Scientist: A glutamate on one of the target's helices meets two loops of our nanobody. The target is a core-binding (CB) domain-containing protein from Rhodospirillales.

Target: MLKNFENWLLEQNYSASTSADYSGRIERLCRNEQFTLSHLVENITSILPQYETTGEKSSYGKRSHTSVRQALRHFKMFLASEKLA

Starting nanobody: QVQLVESGGGLVQAGDSLRVSCAGSGFTTSPSAMGWFRQAPGKEREFVASILFVGFTFYADSVRGRFTISRDNAESMMYLQMNSLKPEDTAVYYCAARTRFSDGSRREENYDYWGQGTQVTVSS

The predicted pose of the binder on its target:
């Protein structure tokens, strides 16, 4: 799944380093928030807003400059464009 | 026009296994999610199992470990393998599908296409 997302980002003309960074942020989010990738996929439209600037988890990754909102936005676009969920 | 047709229902005894199938036709794009719901007499229709196009599966607590959902995207088929059947599994089983991107696969309002149902009866 996340390798397919990374490859999709390359097809959208993102660099290899940006594509790997976005994919890695999704993987770390699932680990840190203790939910599965399948849970994220199932609930992407309710999870993503929590991490937006007005969301209840907007501070996630702020201190380490590793916020997840752009990676989540692109992951949602990937799922929608490929009709994966 | 999209059609979903269930088959494989019947009368079995407690502890038996049964496999129900859902044949889909008329889809212009592969369903993003497919699912099984069931309705017992006098009860609301309830979620049983679902499967996303990506292959992730979800189960109601009452069937987890006994039922297995699968799909064959090339043949537009979905299956529910039901093992260790109990009288409380007695219901009409409906298959459902959606072709749009949506959140959640456990809620019946997230499905646009429905079959007519197949009766499963489990006697003690």

Colleague: That is the target's Glu42, numbering sequentially along each chain rather than by an antibody scheme. All structures and binding changes here are computed predictions, not observations.

Scientist: The binder's Phe58, in CDR2, rests against the target's Ser38 and Glu42. Would I regret ordering F58I?

Colleague: Probably; predicted binding gets far worse. No reliable pose emerges, which suggests that a branched side chain cannot replace the flat ring against this helix.

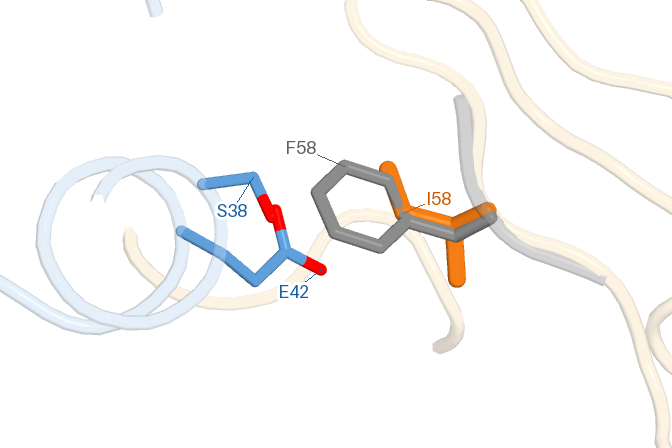
F58I beside target Ser38 and Glu42, with the old side chain gray, the new one orange and target residues blue. The close-ups each come from a single predicted structure, whose polar contacts are dashed; some don't hold up in repeat predictions, and the text doesn't count them.

Scientist: Phe53 in the same loop touches the target's Leu84. Would F53L help or hurt?

Colleague: Hurt, by the prediction. The binder's placement becomes uncertain, perhaps because leucine offers less hydrophobic surface.

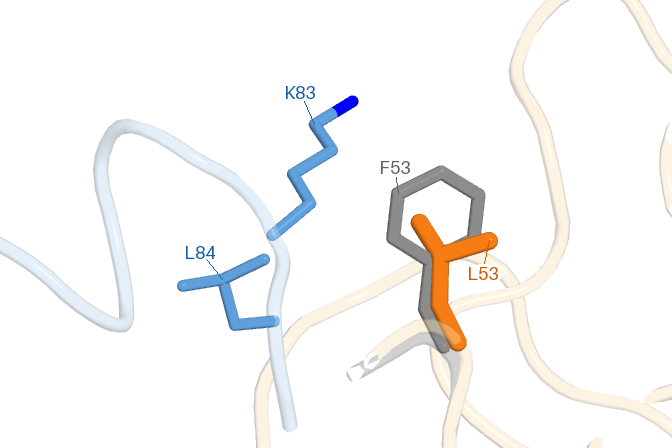
F53L beside target Lys83 and Leu84.

Scientist: CDR2's Leu52 only grazes the target's Val41, Glu42, Leu84 and Ala85. True or false: L52Y strengthens binding.

Colleague: True, predicted binding improves greatly, making this the running best. Tyr52 lies against Val41 and Glu42 and hydrogen-bonds to the glutamate, probably anchoring a loose spot. The pose also shifts. The binder's Val54 trades packing against target Met1 and Leu84 for Phe78 and Leu79, its Phe56 reaches target Phe75, and its Thr29 loses a hydrogen bond to target Lys83.

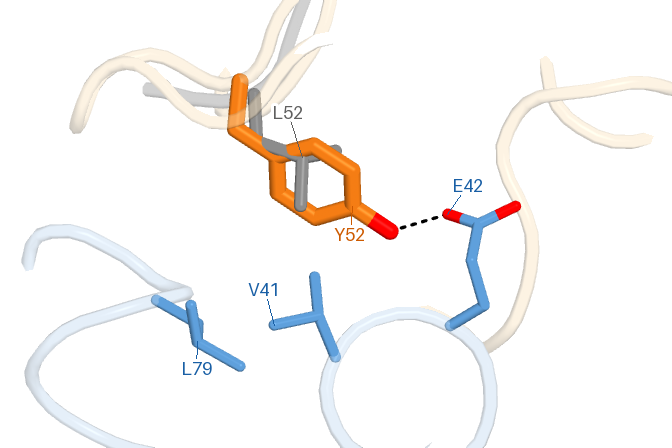
L52Y beside target Val41, Glu42 and Leu79.

Scientist: With Tyr52 kept, is there any penalty from F101A? That CDR3 ring sits among the target's Ile44, Lys76, Leu79 and Ala80.

Colleague: Yes, a large predicted penalty, with no dependable pose. A methyl group presumably leaves this mostly hydrophobic patch unfilled.

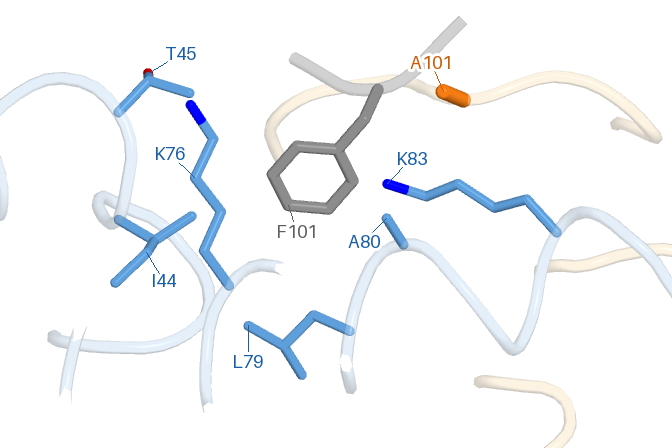
F101A with target Ile44, Lys76, Leu79 and Ala80.

Scientist: CDR3's Thr99 has no lasting contact with the target. Does T99V make a weaker binder?

Colleague: Not weaker; it is predicted to be stronger, and joins Tyr52 in the running best. Val99 makes no lasting contact either, so the contacts don't explain the gain.

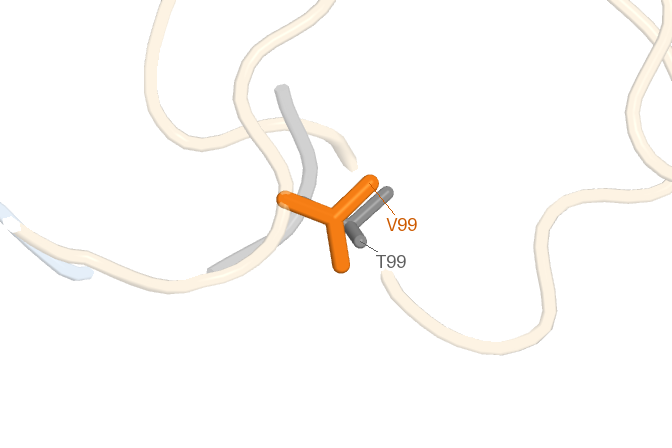
T99V, with no target residue near enough to draw.

Scientist: The binder's Tyr52 touches target Val41 and hydrogen-bonds to Glu42. Is the reversal, Y52L, better than the running best?

Colleague: No, it is modelled as a far poorer binder. Leucine merely brushes both residues, the binder's Val54 leaves target Phe78 and Leu79, and contacts with target Lys83 return. Tyrosine seems to hold the shifted pose in place.

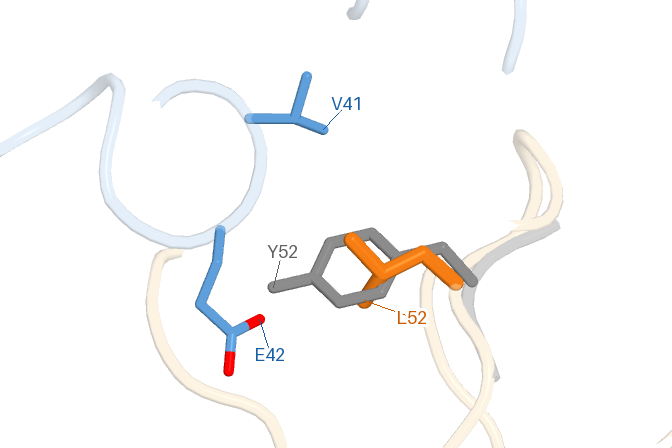
Y52L beside target Val41 and Glu42.

Scientist: CDR3's Gly104 forms a backbone-to-backbone hydrogen bond with the target's Glu42. Is G104L a mutation I'd regret?

Colleague: Probably; computed binding falls sharply. That bond survives, but the binder's neighbouring Asp103 loses a hydrogen bond to target Ser46. A side chain here may distort the loop.

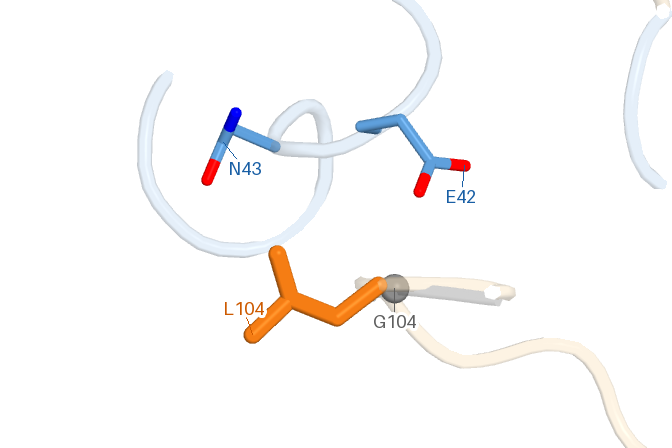
G104L beside target Glu42 and Asn43.

Scientist: Ser102 in that loop just skims the target's Thr45. Would S102Q help or hurt?

Colleague: Neither, really; predicted binding is about the same, so serine stays. Glutamine also just skims Thr45, apparently gaining nothing from its longer reach.

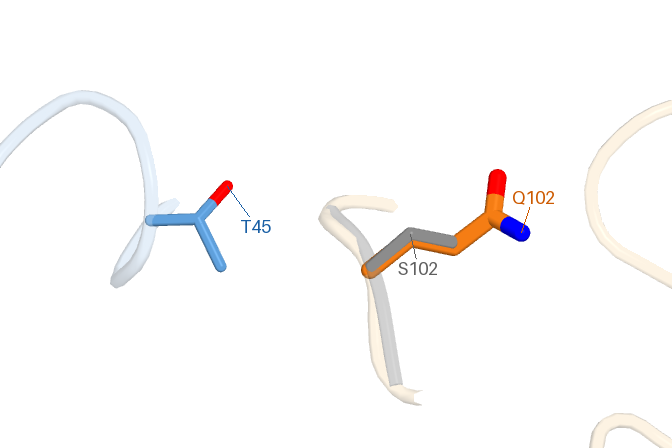
S102Q beside target Thr45.

Scientist: CDR2's Gly55 hardly reaches the target's Met1. True or false: G55W strengthens binding.

Colleague: False; binding is expected to be much weaker. There is no settled pose, possibly because tryptophan crowds the interface or the loop needs glycine's flexibility.

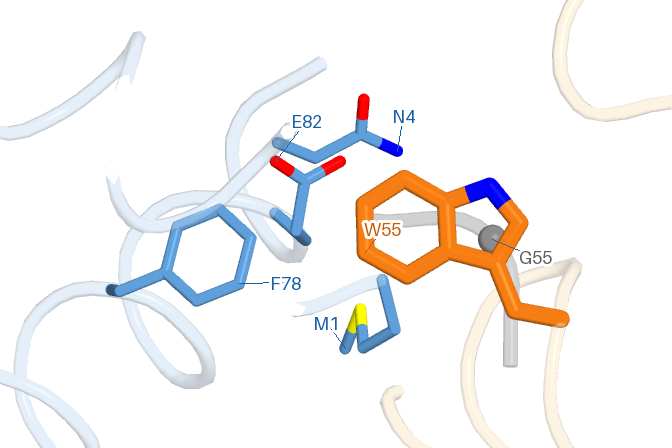
G55W with target Met1, Asn4, Phe78 and Glu82.

Scientist: Any penalty from G104R, where the binder's glycine bonds to the backbone of target Glu42?

Colleague: Yes, a heavy one in the prediction, and the placement is unclear. A positive charge near glutamate sounds attractive, but losing glycine's small size or backbone freedom probably matters more.

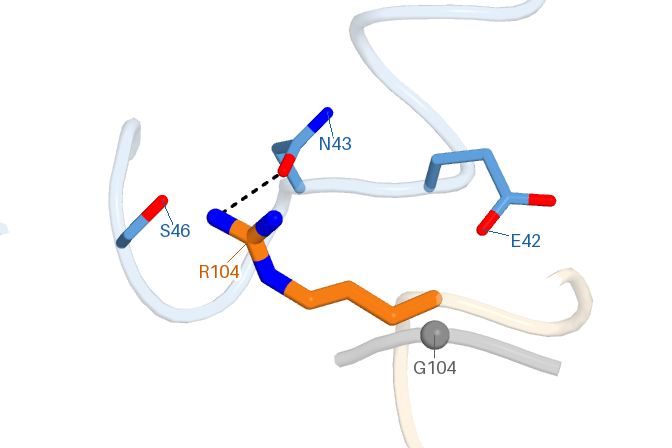
G104R with target Glu42, Asn43 and Ser46.

Scientist: Y52F removes only the hydroxyl from the binder's tyrosine, which contacts target Val41 and Glu42. Does that weaken binding?

Colleague: Yes, it is predicted to be far weaker. Phe52 keeps Val41 but loses both packing and hydrogen bonding with Glu42. The binder's Ser105 also loses its backbone bond to that glutamate, and its Phe101 leaves target Lys76. A new salt bridge from binder Arg106 to Glu42 doesn't compensate. This round suggests that the ring needs its hydroxyl to organise the interface.

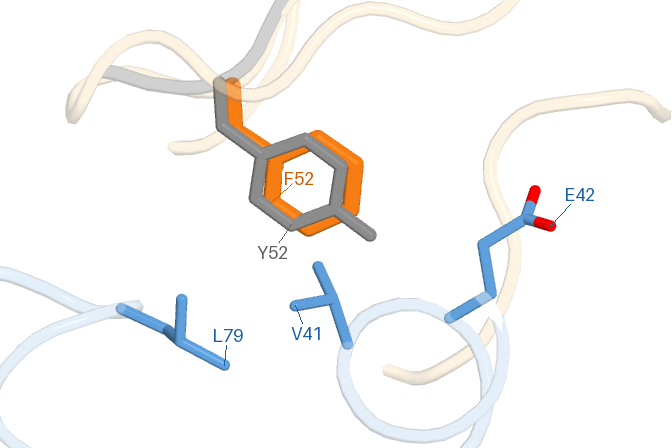
Y52F beside target Val41, Glu42 and Leu79.

Scientist: G104S puts a small side chain at the binder's backbone contact with target Glu42. Is that version better than the running best?

Colleague: No, it is computed to be poorer, though less drastically than with leucine or arginine. Serine keeps the backbone bond and adds another to Glu42, yet binder Asp103 again loses a bond to target Ser46. Even a small side chain seems to disturb the loop.

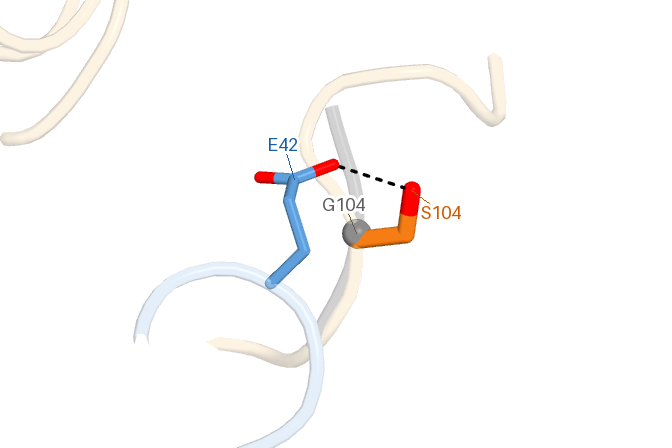
G104S beside target Glu42.

Scientist: The binder's Phe58 now lies across target Ser38, Val41 and Glu42. Would I regret F58Y?

Colleague: Probably; predicted binding is far worse, with no trustworthy pose. The hydroxyl may be crowded or buried without a partner. Together with isoleucine's result, this implies a close fit for phenylalanine.

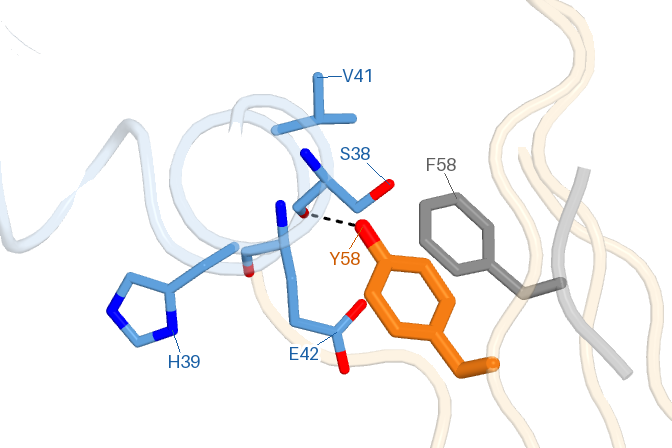
F58Y with target Ser38, His39, Val41 and Glu42.

Scientist: Would G104Y help or hurt, replacing the binder glycine that pairs with target Glu42's backbone?

Colleague: Hurt, and badly, in the prediction. Tyrosine keeps that bond and adds packing and a hydrogen bond with target Asn43, while binder Arg106 forms a salt bridge with Glu42. But the binder's Phe56 loses target Phe75, and its Asp103 loses a bond to target Ser46. Extra contacts apparently cannot repay the cost of replacing glycine.

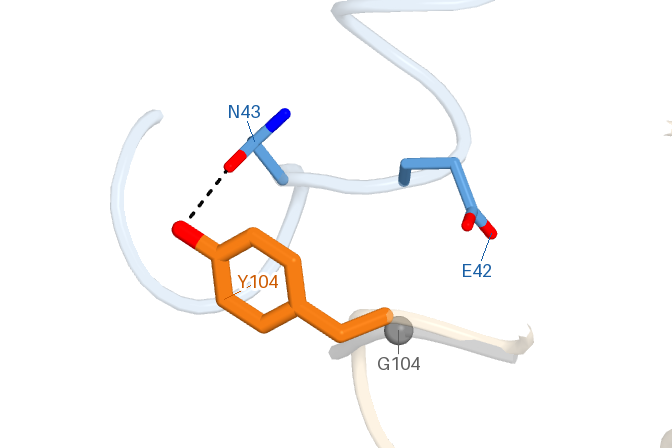
G104Y beside target Glu42 and Asn43.

Scientist: In the running best, CDR3's Arg106 makes only glancing contact with target Glu42. True or false: R106E strengthens binding.

Colleague: False; modelled binding weakens greatly, and no clear pose remains. Repulsion between the two glutamates is a plausible cause, since charges act without close packing.

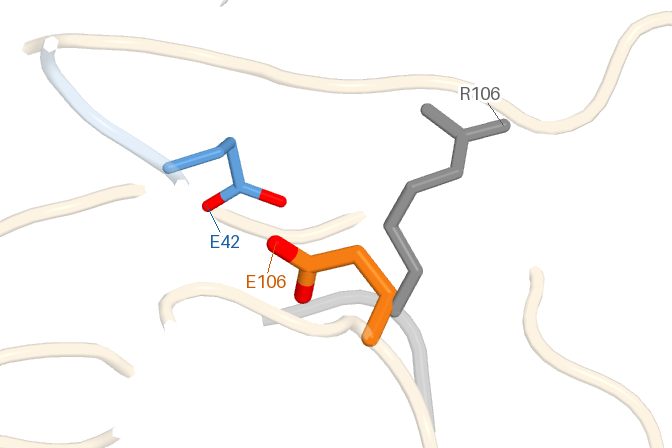
R106E beside target Glu42.

Scientist: CDR3's Asp103 nestles against target Glu42, Asn43 and Thr45. It hydrogen-bonds to the backbones of Ile44, Thr45 and Ser46, and to the latter two side chains. Any penalty from D103L?

Colleague: Yes, a severe predicted penalty, with no convincing placement. A carboxylate suits this cluster of backbone amides and hydroxyls. Leucine's side chain accepts no hydrogen bonds, so the network is presumably lost.

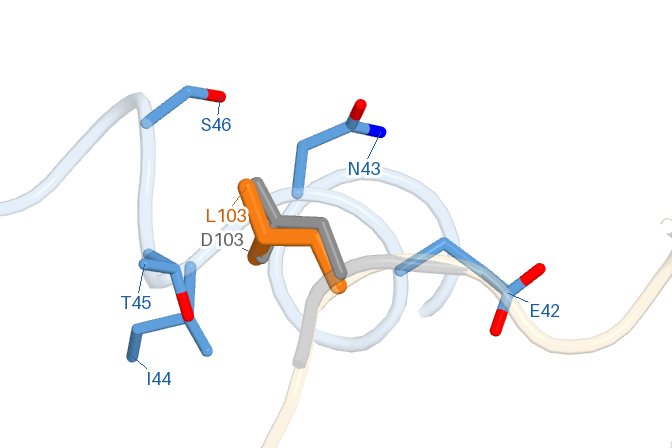
D103L with target Glu42, Asn43, Ile44, Thr45 and Ser46.

Scientist: Does Y52D make a weaker binder, replacing the tyrosine that covers target Val41 and bonds to Glu42?

Colleague: Yes, much weaker by prediction, and the pose is unresolved. Aspartate lacks the ring and probably repels Glu42.

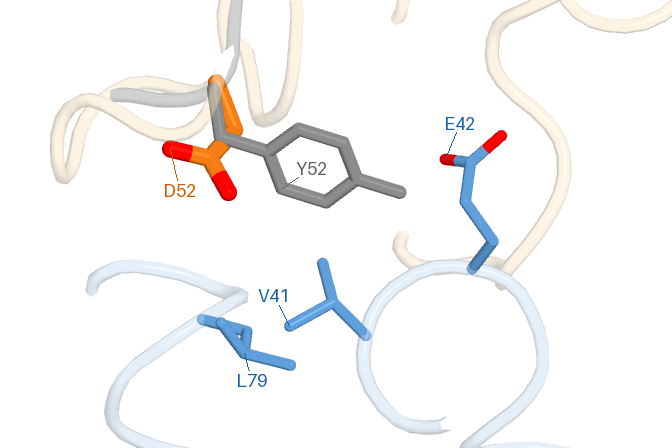
Y52D beside target Val41, Glu42 and Leu79.

Scientist: Which design is best overall?

Colleague: The one carrying L52Y and T99V. It is predicted to bind far better than the start, with a confidently modelled interface.

Its sequence: QVQLVESGGGLVQAGDSLRVSCAGSGFTTSPSAMGWFRQAPGKEREFVASIYFVGFTFYADSVRGRFTISRDNAESMMYLQMNSLKPEDTAVYYCAARVRFSDGSRREENYDYWGQGTQVTVSS

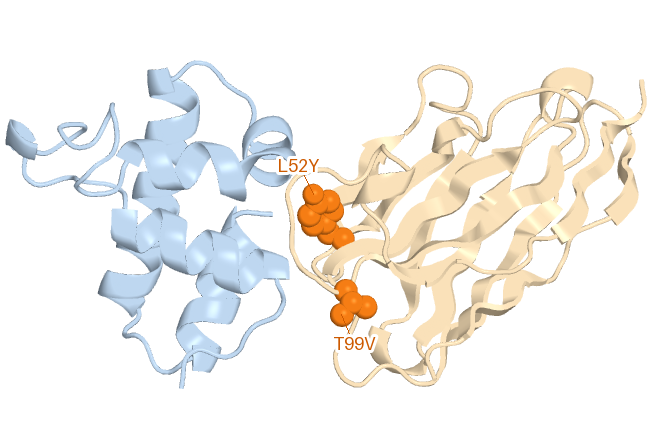
The whole final complex, with the target pale blue, the binder pale orange and its Tyr52 and Val99 side chains as orange spheres.

Scientist: So what does this target want from a binder?

Colleague: The predictions favor aromatic packing alongside precise hydrogen bonds. In CDR2, that means tyrosine at 52, hydroxyl included, for target Val41 and Glu42, and phenylalanine at 53 and 58. The binder's Val54 and Phe56 cover hydrophobic surface around target Leu79, though neither is varied here.

In CDR3, they favor Phe101 for the patch around target Ile44 and Leu79, Asp103 for the hydrogen-bond donors around target Thr45, and Gly104, which joins the binder's Ser105 in holding target Glu42. Valine is preferred to threonine at binder position 99, for reasons the contacts leave open.

They disfavor bulk at binder position 55, every side chain tried at 104, and negative charge at 52 or 106, close to the target's glutamate.